User: How can a binder cover exposed aromatic rings on a helical surface while accommodating the acidic side chains around them? My target is a DUF4398 domain-containing protein from Verrucomicrobiaceae, and my binder is a nanobody.

Target: MKQILIIACTFLFVACGPDRARLRTELQSIEAEMVQLRIAAEQQRAQMDQAEFNVFIGSFAAGYGATSGDYELAKDGVGTAVDSSRQYDVSKYSHEQLKQRYDTLATRRTEIVTQLN

Starting nanobody: EVQLVESGGGLVQAGESLRLSCAASGSTSSIITMGWYRQPPGKQREGVAAIRIGDSIKYAESVKGRFAISKANAKNTVYLQMNSLRPEDTAVYYCKVIVGSRDYWGQGTQVTVSS

A model of the two together, with the target as the first chain:
Amino acid sequence: MKQILIIACTFLFVACGPDRARLRTELQSIEAEMVQLRIAAEQQRAQMDQAEFNVFIGSFAAGYGATSGDYELAKDGVGTAVDSSRQYDVSKYSHEQLKQRYDTLATRRTEIVTQLN
Amino acid sequence: EVQLVESGGGLVQAGESLRLSCAASGSTSSIITMGWYRQPPGKQREGVAAIRIGDSIKYAESVKGRFAISKANAKNTVYLQMNSLRPEDTAVYYCKVIVGSRDYWGQGTQVTVSS
């Protein structure tokens, strides 16, 4: 009776089951965040691509306006190119931050998968 | 001062092709750039393809190799050949031209790609 109760209490405090359950929960959370990070990174890459598209438009308008004497076109073209170059840099920085977070989670994910095997 | 009329949109299945046309009329002698933009459902309008007066071309990365822009200068018309269409190409497609310091936009044509 006393030995059975002691063994049962000892097995109840062994963390084998709760540790694995906690790791599985953390793994699910990590994998969900990694999906969201990939989606956000693709959005930032799309913003970088659109910024390059707008630099193509603005830089041509700037050069054409300057050489043709259309100084309003030249000014608008420069403004577009400058604003779009700033957007590119912002989106690139955001993409790099998302990638760093993703790589950190990927390392932790691998660690958990190894622990569960 | 410039009017744009798009045509060629419609409903197609994935993998099929469509060709869009945009005819410019009015004061068209100063057109420096012609291009195509699209607005997918619930998203911002994005550039797809543009062609400059000197015939240099830019594509969005998402369409490169599938879409081809061209123009017929005698008709003041720009075309977008869209091949290997995907459901994510579903959008309202707009023609834009740059004339001097002003942008002119078409009314848009719906392209719907079903799986």

Reply: Every structure and outcome here comes from computational prediction, not measurement. Numbering runs sequentially along each chain, without an antibody scheme.

Initially, the binder's CDR2 lies across target F53, F56 and F60, CDR1 meets target A61, Y64 and L73, and CDR3 reaches target E72. The framework contacts target D49, Q50 and F53. Mutations always refer to the binder.

User: What does I57K do?

Reply: Binder I57, in CDR2, only grazes target F56. The mutant is about level by the score. Lysine grazes the same ring, suggesting that this side chain contributes little. The starting sequence remains the working design.

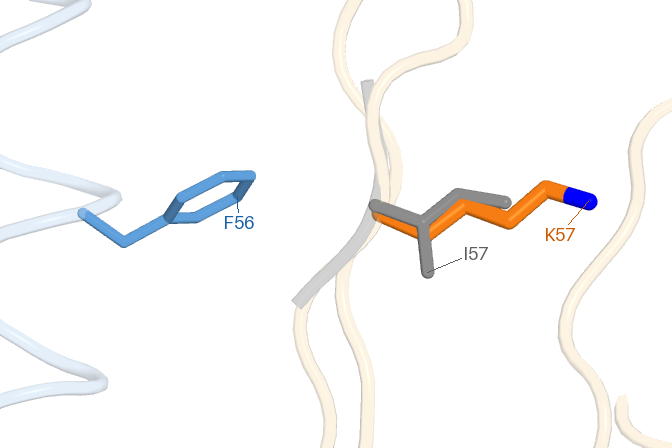
I57K beside target F56, with the old side chain gray, the new one orange and target residues blue. The close-ups each come from a single predicted structure, whose polar contacts are dashed; only those that persist from model to model count as bonds in the text.

User: And R52L with S56F?

Reply: In CDR2, R52 rests against target F56 and F60 and hydrogen-bonds to the former's backbone, while binder S56 brushes target F56. This mutant is superior by the score and becomes the working design.

L52 keeps both ring contacts without the hydrogen bond, and binder F56 brushes target F60. Binder I53 gains target Y64, while binder I32 and A50 loosen from target A61 and F53, respectively. Leucine probably suits this greasy patch better than charged arginine, though neither mutation is isolated.

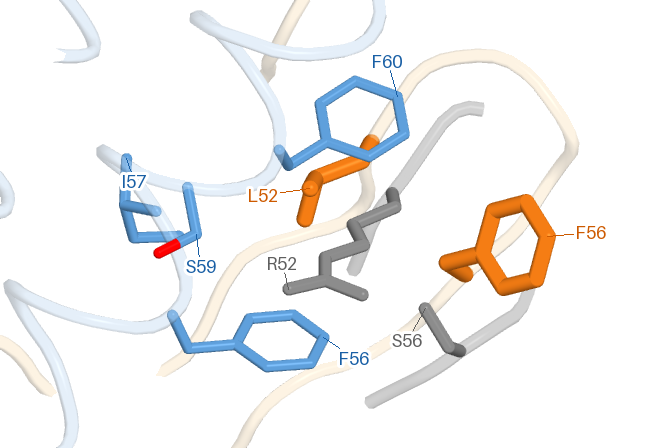
R52L and S56F with target F56, I57, S59 and F60.

User: What about L52F with S101F?

Reply: L52 lies against target F56 and F60, and S101, in CDR3, against target E72. By the score, the pair is far inferior. No reliable binding pose emerges, so crowding by either new ring is only a guess.

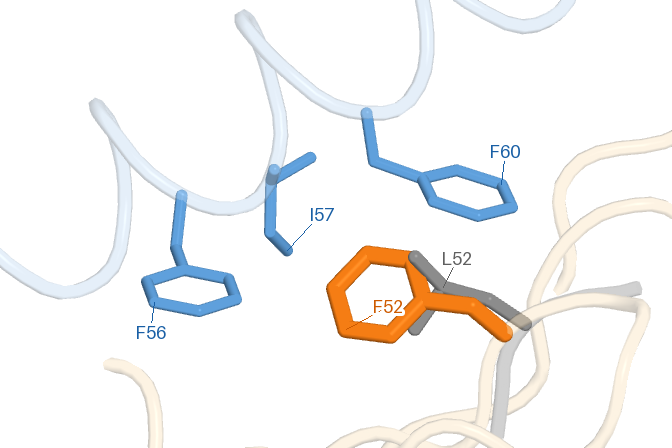
L52F with target F56, I57 and F60.

User: How do I53L and S101Y fare?

Reply: I53 contacts target F60 and Y64, while S101 meets target E72. The result is far inferior by the score, and the nanobody's placement is uncertain. Altered branching at 53 or added bulk at 101 might spoil the fit.

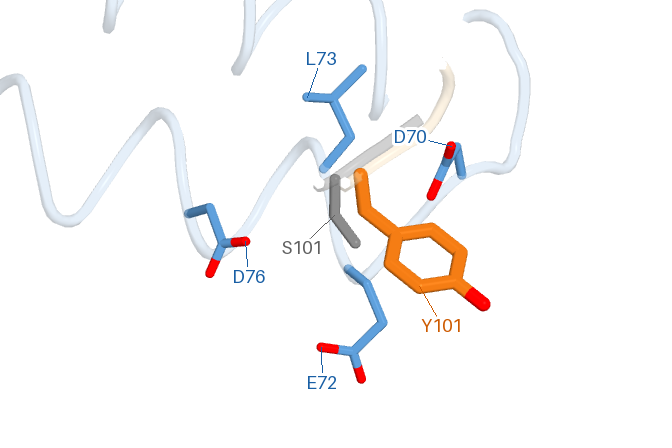
S101Y with target D70, E72, L73 and D76.

User: What happens with I32V, L52S, F56S and K58R?

Reply: I32, in CDR1, touches target Y64 and L73. In CDR2, L52 covers target F56 and F60, binder F56 skims target F60, and K58 lies along target F53 and F56. This combination is far inferior by the score and has no dependable pose. The two serines may strip away useful nonpolar surface, but the four effects cannot be separated.

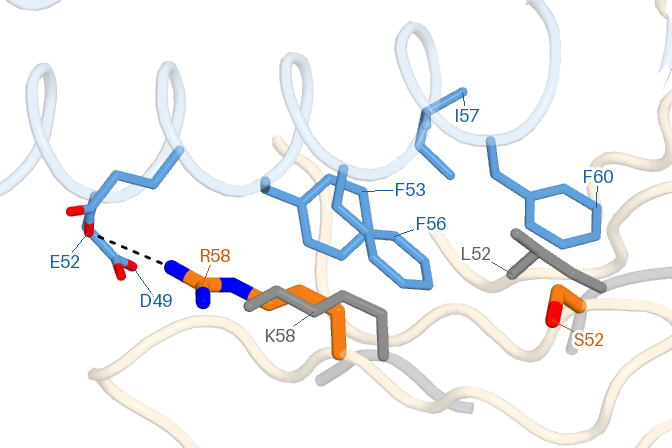
K58R and L52S with target D49, E52, F53, F56, I57 and F60.

User: What about D103T?

Reply: D103, in CDR3, has no lasting target contact. The score is essentially unchanged. Threonine also stays unengaged, which probably explains the indifference, and the working design keeps aspartate.

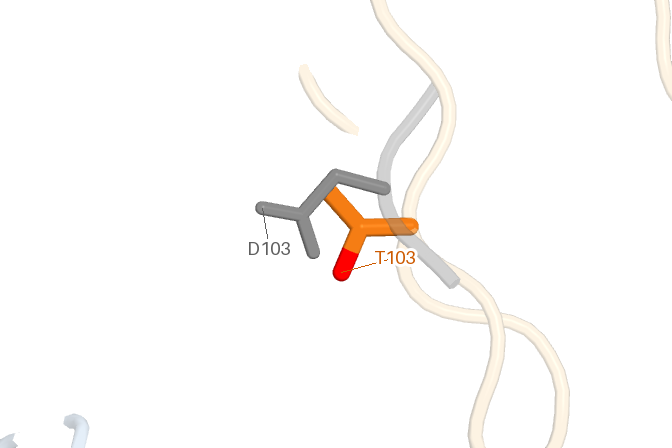
D103T, with no target residue near enough to draw.

User: And R102A?

Reply: This neighboring CDR3 arginine also lacks a stable target partner. The mutant roughly ties by the score and is not retained. Alanine finds no partner either, so the charge seems dispensable to the modelled interface.

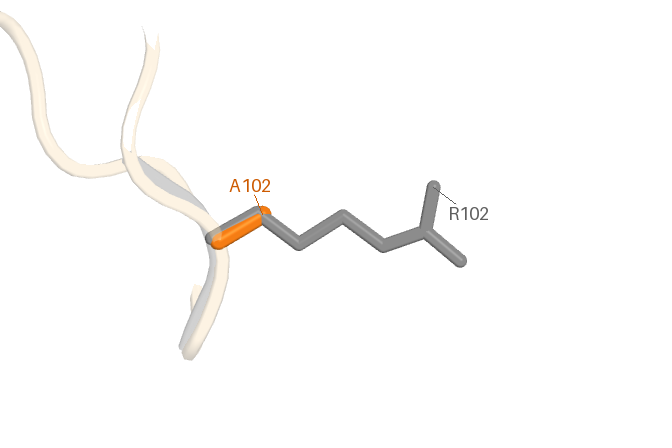
R102A, with no target residue within drawing range.

User: What comes of I32V with I57T?

Reply: I32 sits against target Y64 and L73, while binder I57 now has no consistent contact. By the score, the mutant is comparable to the working design, which stays as it is. V32 keeps both partners and adds target F60, and T57 grazes target F56. Valine appears to be an adequate smaller substitute here.

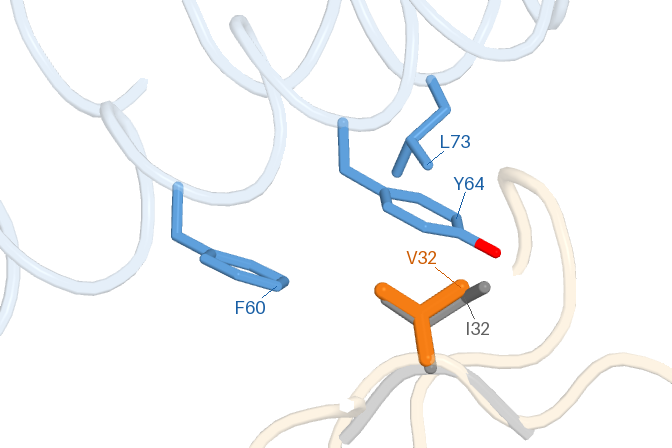
I32V with target F60, Y64 and L73.

User: How about A50T with Y59D?

Reply: Both are in CDR2, where A50 lightly touches target F53 and I57, and Y59 skims target F53. The pair is inferior by the score. T50 settles against target I57, and D59 still skims target F53, so the contacts do not explain the decline. An added carboxylate near an acidic target is one possible cost.

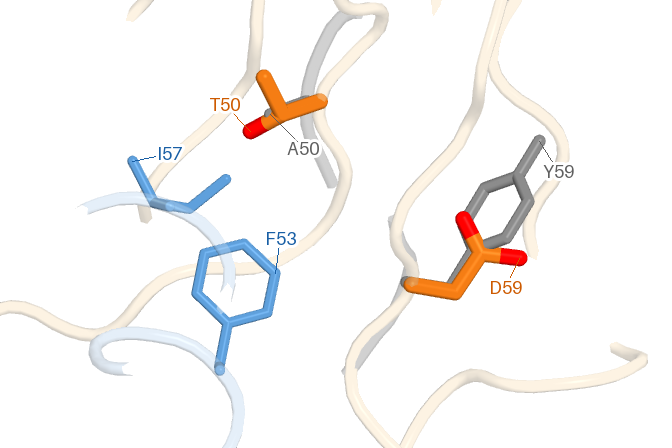
A50T and Y59D with target F53 and I57.

User: What do L52M, I53Y, Y59W and G100I do together?

Reply: L52 and I53 together cover target F56, F60 and Y64. Y59 brushes target F53, and G100, in CDR3, brushes target D70 and L73. The score marks this mutant as far inferior. Its pose is unresolved, perhaps because reshaping so many side chains disrupts the fit against the rings.

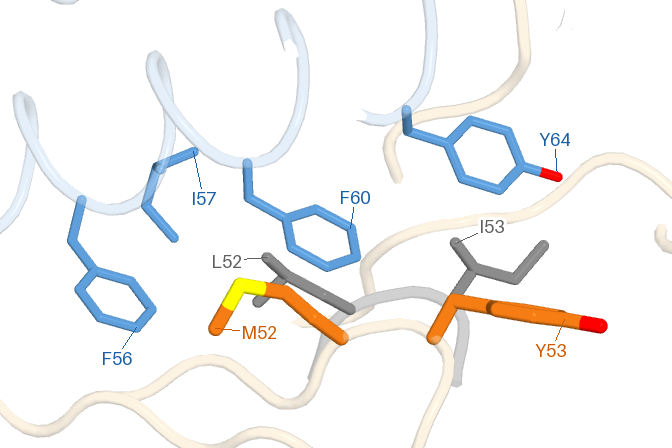
L52M and I53Y with target F56, I57, F60 and Y64.

User: And I98Q?

Reply: I98, in CDR3, makes no persistent target contact. Glutamine is superior by the score and joins R52L and S56F in the working design. It only just reaches target L73, which hardly explains the gain. An effect on loop shape is possible.

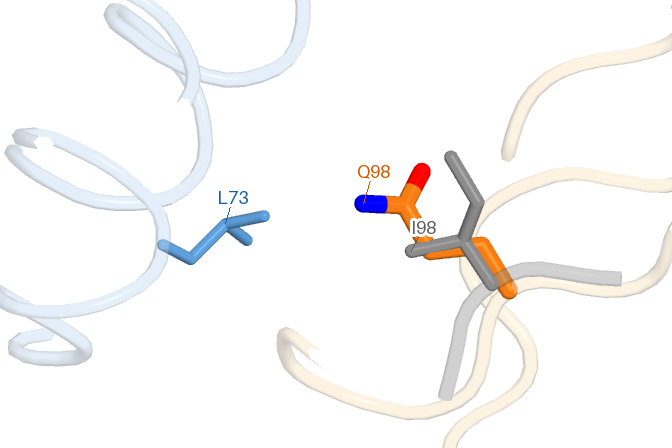
I98Q with target L73.

User: What about I32G, F56Y, Y59A and G100L?

Reply: In this working design, I32 rests on target Y64 and binder F56 on target F60. Y59 grazes target F53, and G100 grazes target D70 and L73. Together the mutations are far inferior by the score.

G32 has no stable contact, whereas the other three positions keep theirs. Losing the side chain at 32, and perhaps loosening CDR1, is the likeliest cause, although it is not isolated.

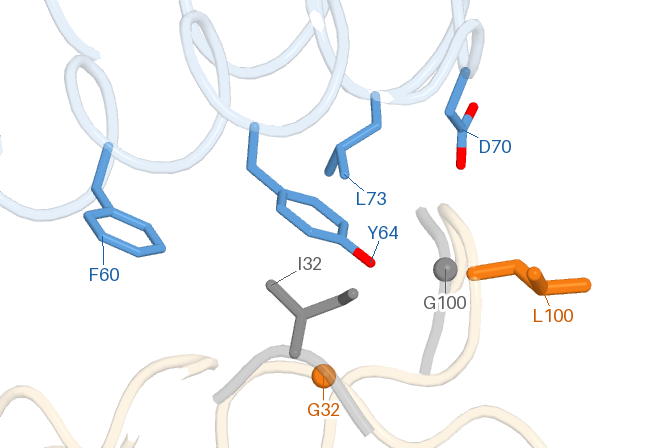
I32G and G100L with target F60, Y64, D70 and L73.

User: What about I32V, T33L, Y59I and G100F?

Reply: I32 rests on target Y64, while its CDR1 neighbor T33 has no regular partner. Y59 lightly meets target F53, as G100 does target D70 and L73. The mutant is superior by the score, and all four mutations enter the working design.

V32 contacts target Y64 and L73, and L33 reaches target I57. Binder I59 and F100 keep the same faint contacts. Broader hydrophobic coverage by CDR1 is a plausible reason, but no single mutation can take the credit.

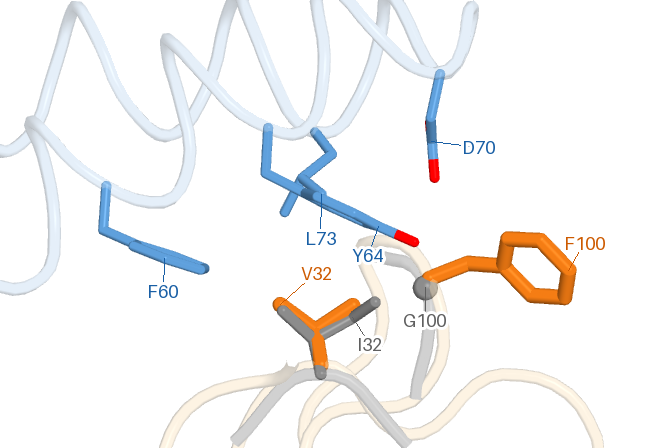
I32V and G100F with target F60, Y64, D70 and L73.

User: What does K58Y change?

Reply: K58 now forms a salt bridge with target E52 while lying along target F53 and F56. Tyrosine is inferior by the score. It keeps both ring contacts but cannot make the salt bridge, which suggests that the charge matters.

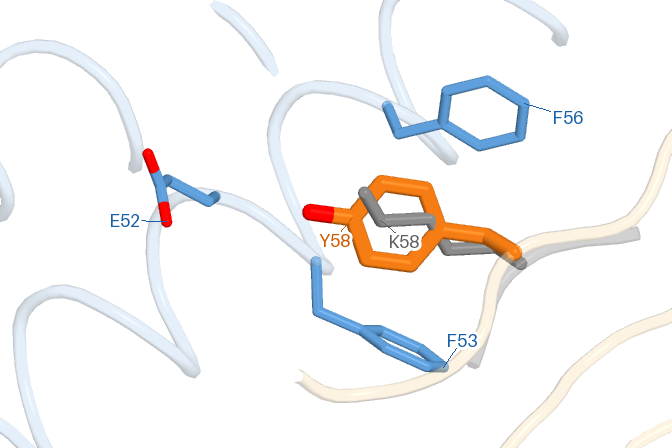
K58Y with target E52, F53 and F56.

User: And K58M?

Reply: The same lysine pairs with target E52 and touches target F53 and F56. By the score, methionine is inferior too. It resembles lysine's flexible stem and preserves the ring contacts, yet lacks the charged tip. Two different shapes thus point to the lost salt bridge as the likely cost, and K58 stays.

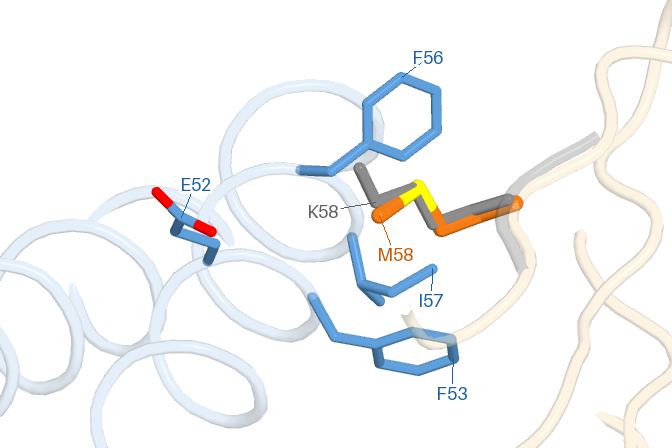
K58M with target E52, F53, F56 and I57.

User: How do Q98Y and S101W fare?

Reply: Q98 skims target L73, and S101 fits against target E72 and L73. This pair proves far inferior by the score.

Y98 presses on target L73 and hydrogen-bonds to target D76, but W101 leaves serine's partners and merely brushes target D70. Binder L52 also loses target F56. Tryptophan may be too bulky and shift the interface, though tyrosine could share responsibility.

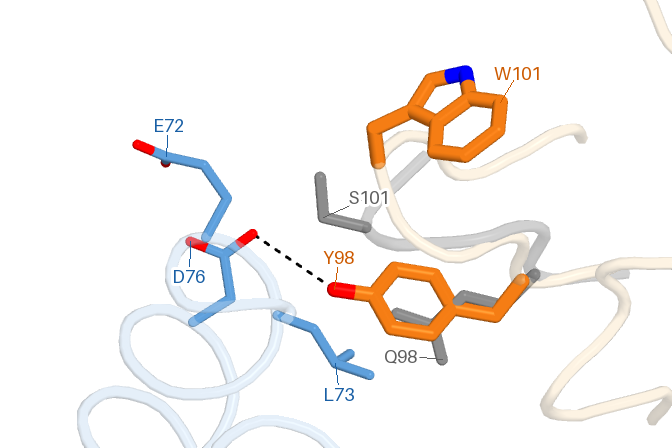
S101W and Q98Y with target E72, L73 and D76.

User: What follows from L52V with S101T?

Reply: L52 now spans target F56, I57 and F60, while S101 meets target E72 and L73. The outcome is far inferior by the score.

T101 keeps both partners, but V52 no longer reaches target I57. Binder V32 also loses target L73, and binder F56 loses target F60. Valine's shorter reach or threonine's extra methyl may unsettle packing across the site.

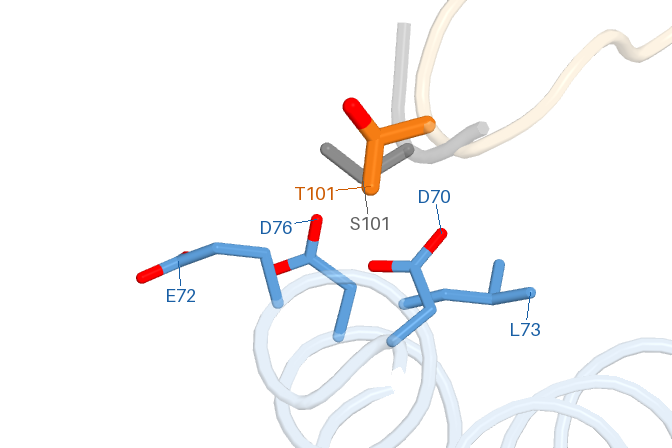
S101T with target D70, E72, L73 and D76.

User: And V32I with I53D?

Reply: V32 touches target Y64 and L73, and I53 touches target F60 and Y64. The mutant is inferior by the score and is set aside. I32 keeps its partners and adds target F60, while D53 stays against both rings. Since isoleucine and valine seemed interchangeable at 32 earlier, the likelier cost is drawing a carboxylate out of water onto an aromatic surface.

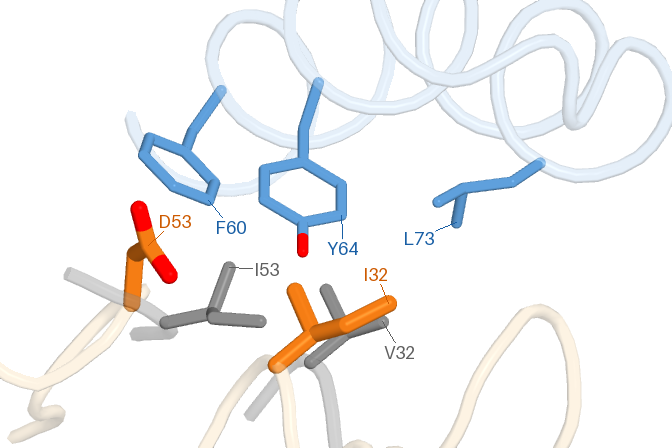
V32I and I53D with target F60, Y64 and L73.

User: Which design is best overall?

Reply: The working design carrying I32V, T33L, R52L, S56F, Y59I, I98Q and G100F. It is far superior to the start by the score, and its interface is predicted with confidence.

Final nanobody: EVQLVESGGGLVQAGESLRLSCAASGSTSSIVLMGWYRQPPGKQREGVAAILIGDFIKIAESVKGRFAISKANAKNTVYLQMNSLRPEDTAVYYCKVQVFSRDYWGQGTQVTVSS

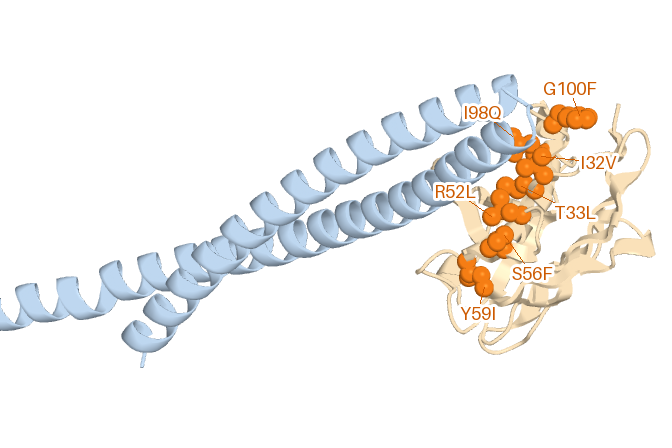
The whole final complex, with the target pale blue, the binder pale orange and side chains that differ from the start as orange spheres.

User: What does this target want from a binder?

Reply: The predictions favor a hydrophobic center with polar edges. In CDR2, they favor leucine at 52 over target F56, I57 and F60, isoleucine at 53 over target F60 and Y64, and a ring at 56 beside target F60. In CDR1, aliphatic side chains at 32 and 33 extend that coverage across target Y64, L73 and I57.

At the edges, the most direct evidence supports lysine at 58, whose stem meets the rings while its charge pairs with target E52. Glutamine is favored over isoleucine at 98, for unclear reasons, and a small serine at 101 fits against target E72 and L73. The framework completes the modelled interface, with binder Y37 on target F53, binder E46 and G47 at target Q50, and binder E61 beside target D49.

The predictions argue against removing the charge at 58. More tentatively, because these mutations come in combinations, they disfavor glycine at 32, aspartate at 53, replacing leucine at 52 and anything larger than serine at 101.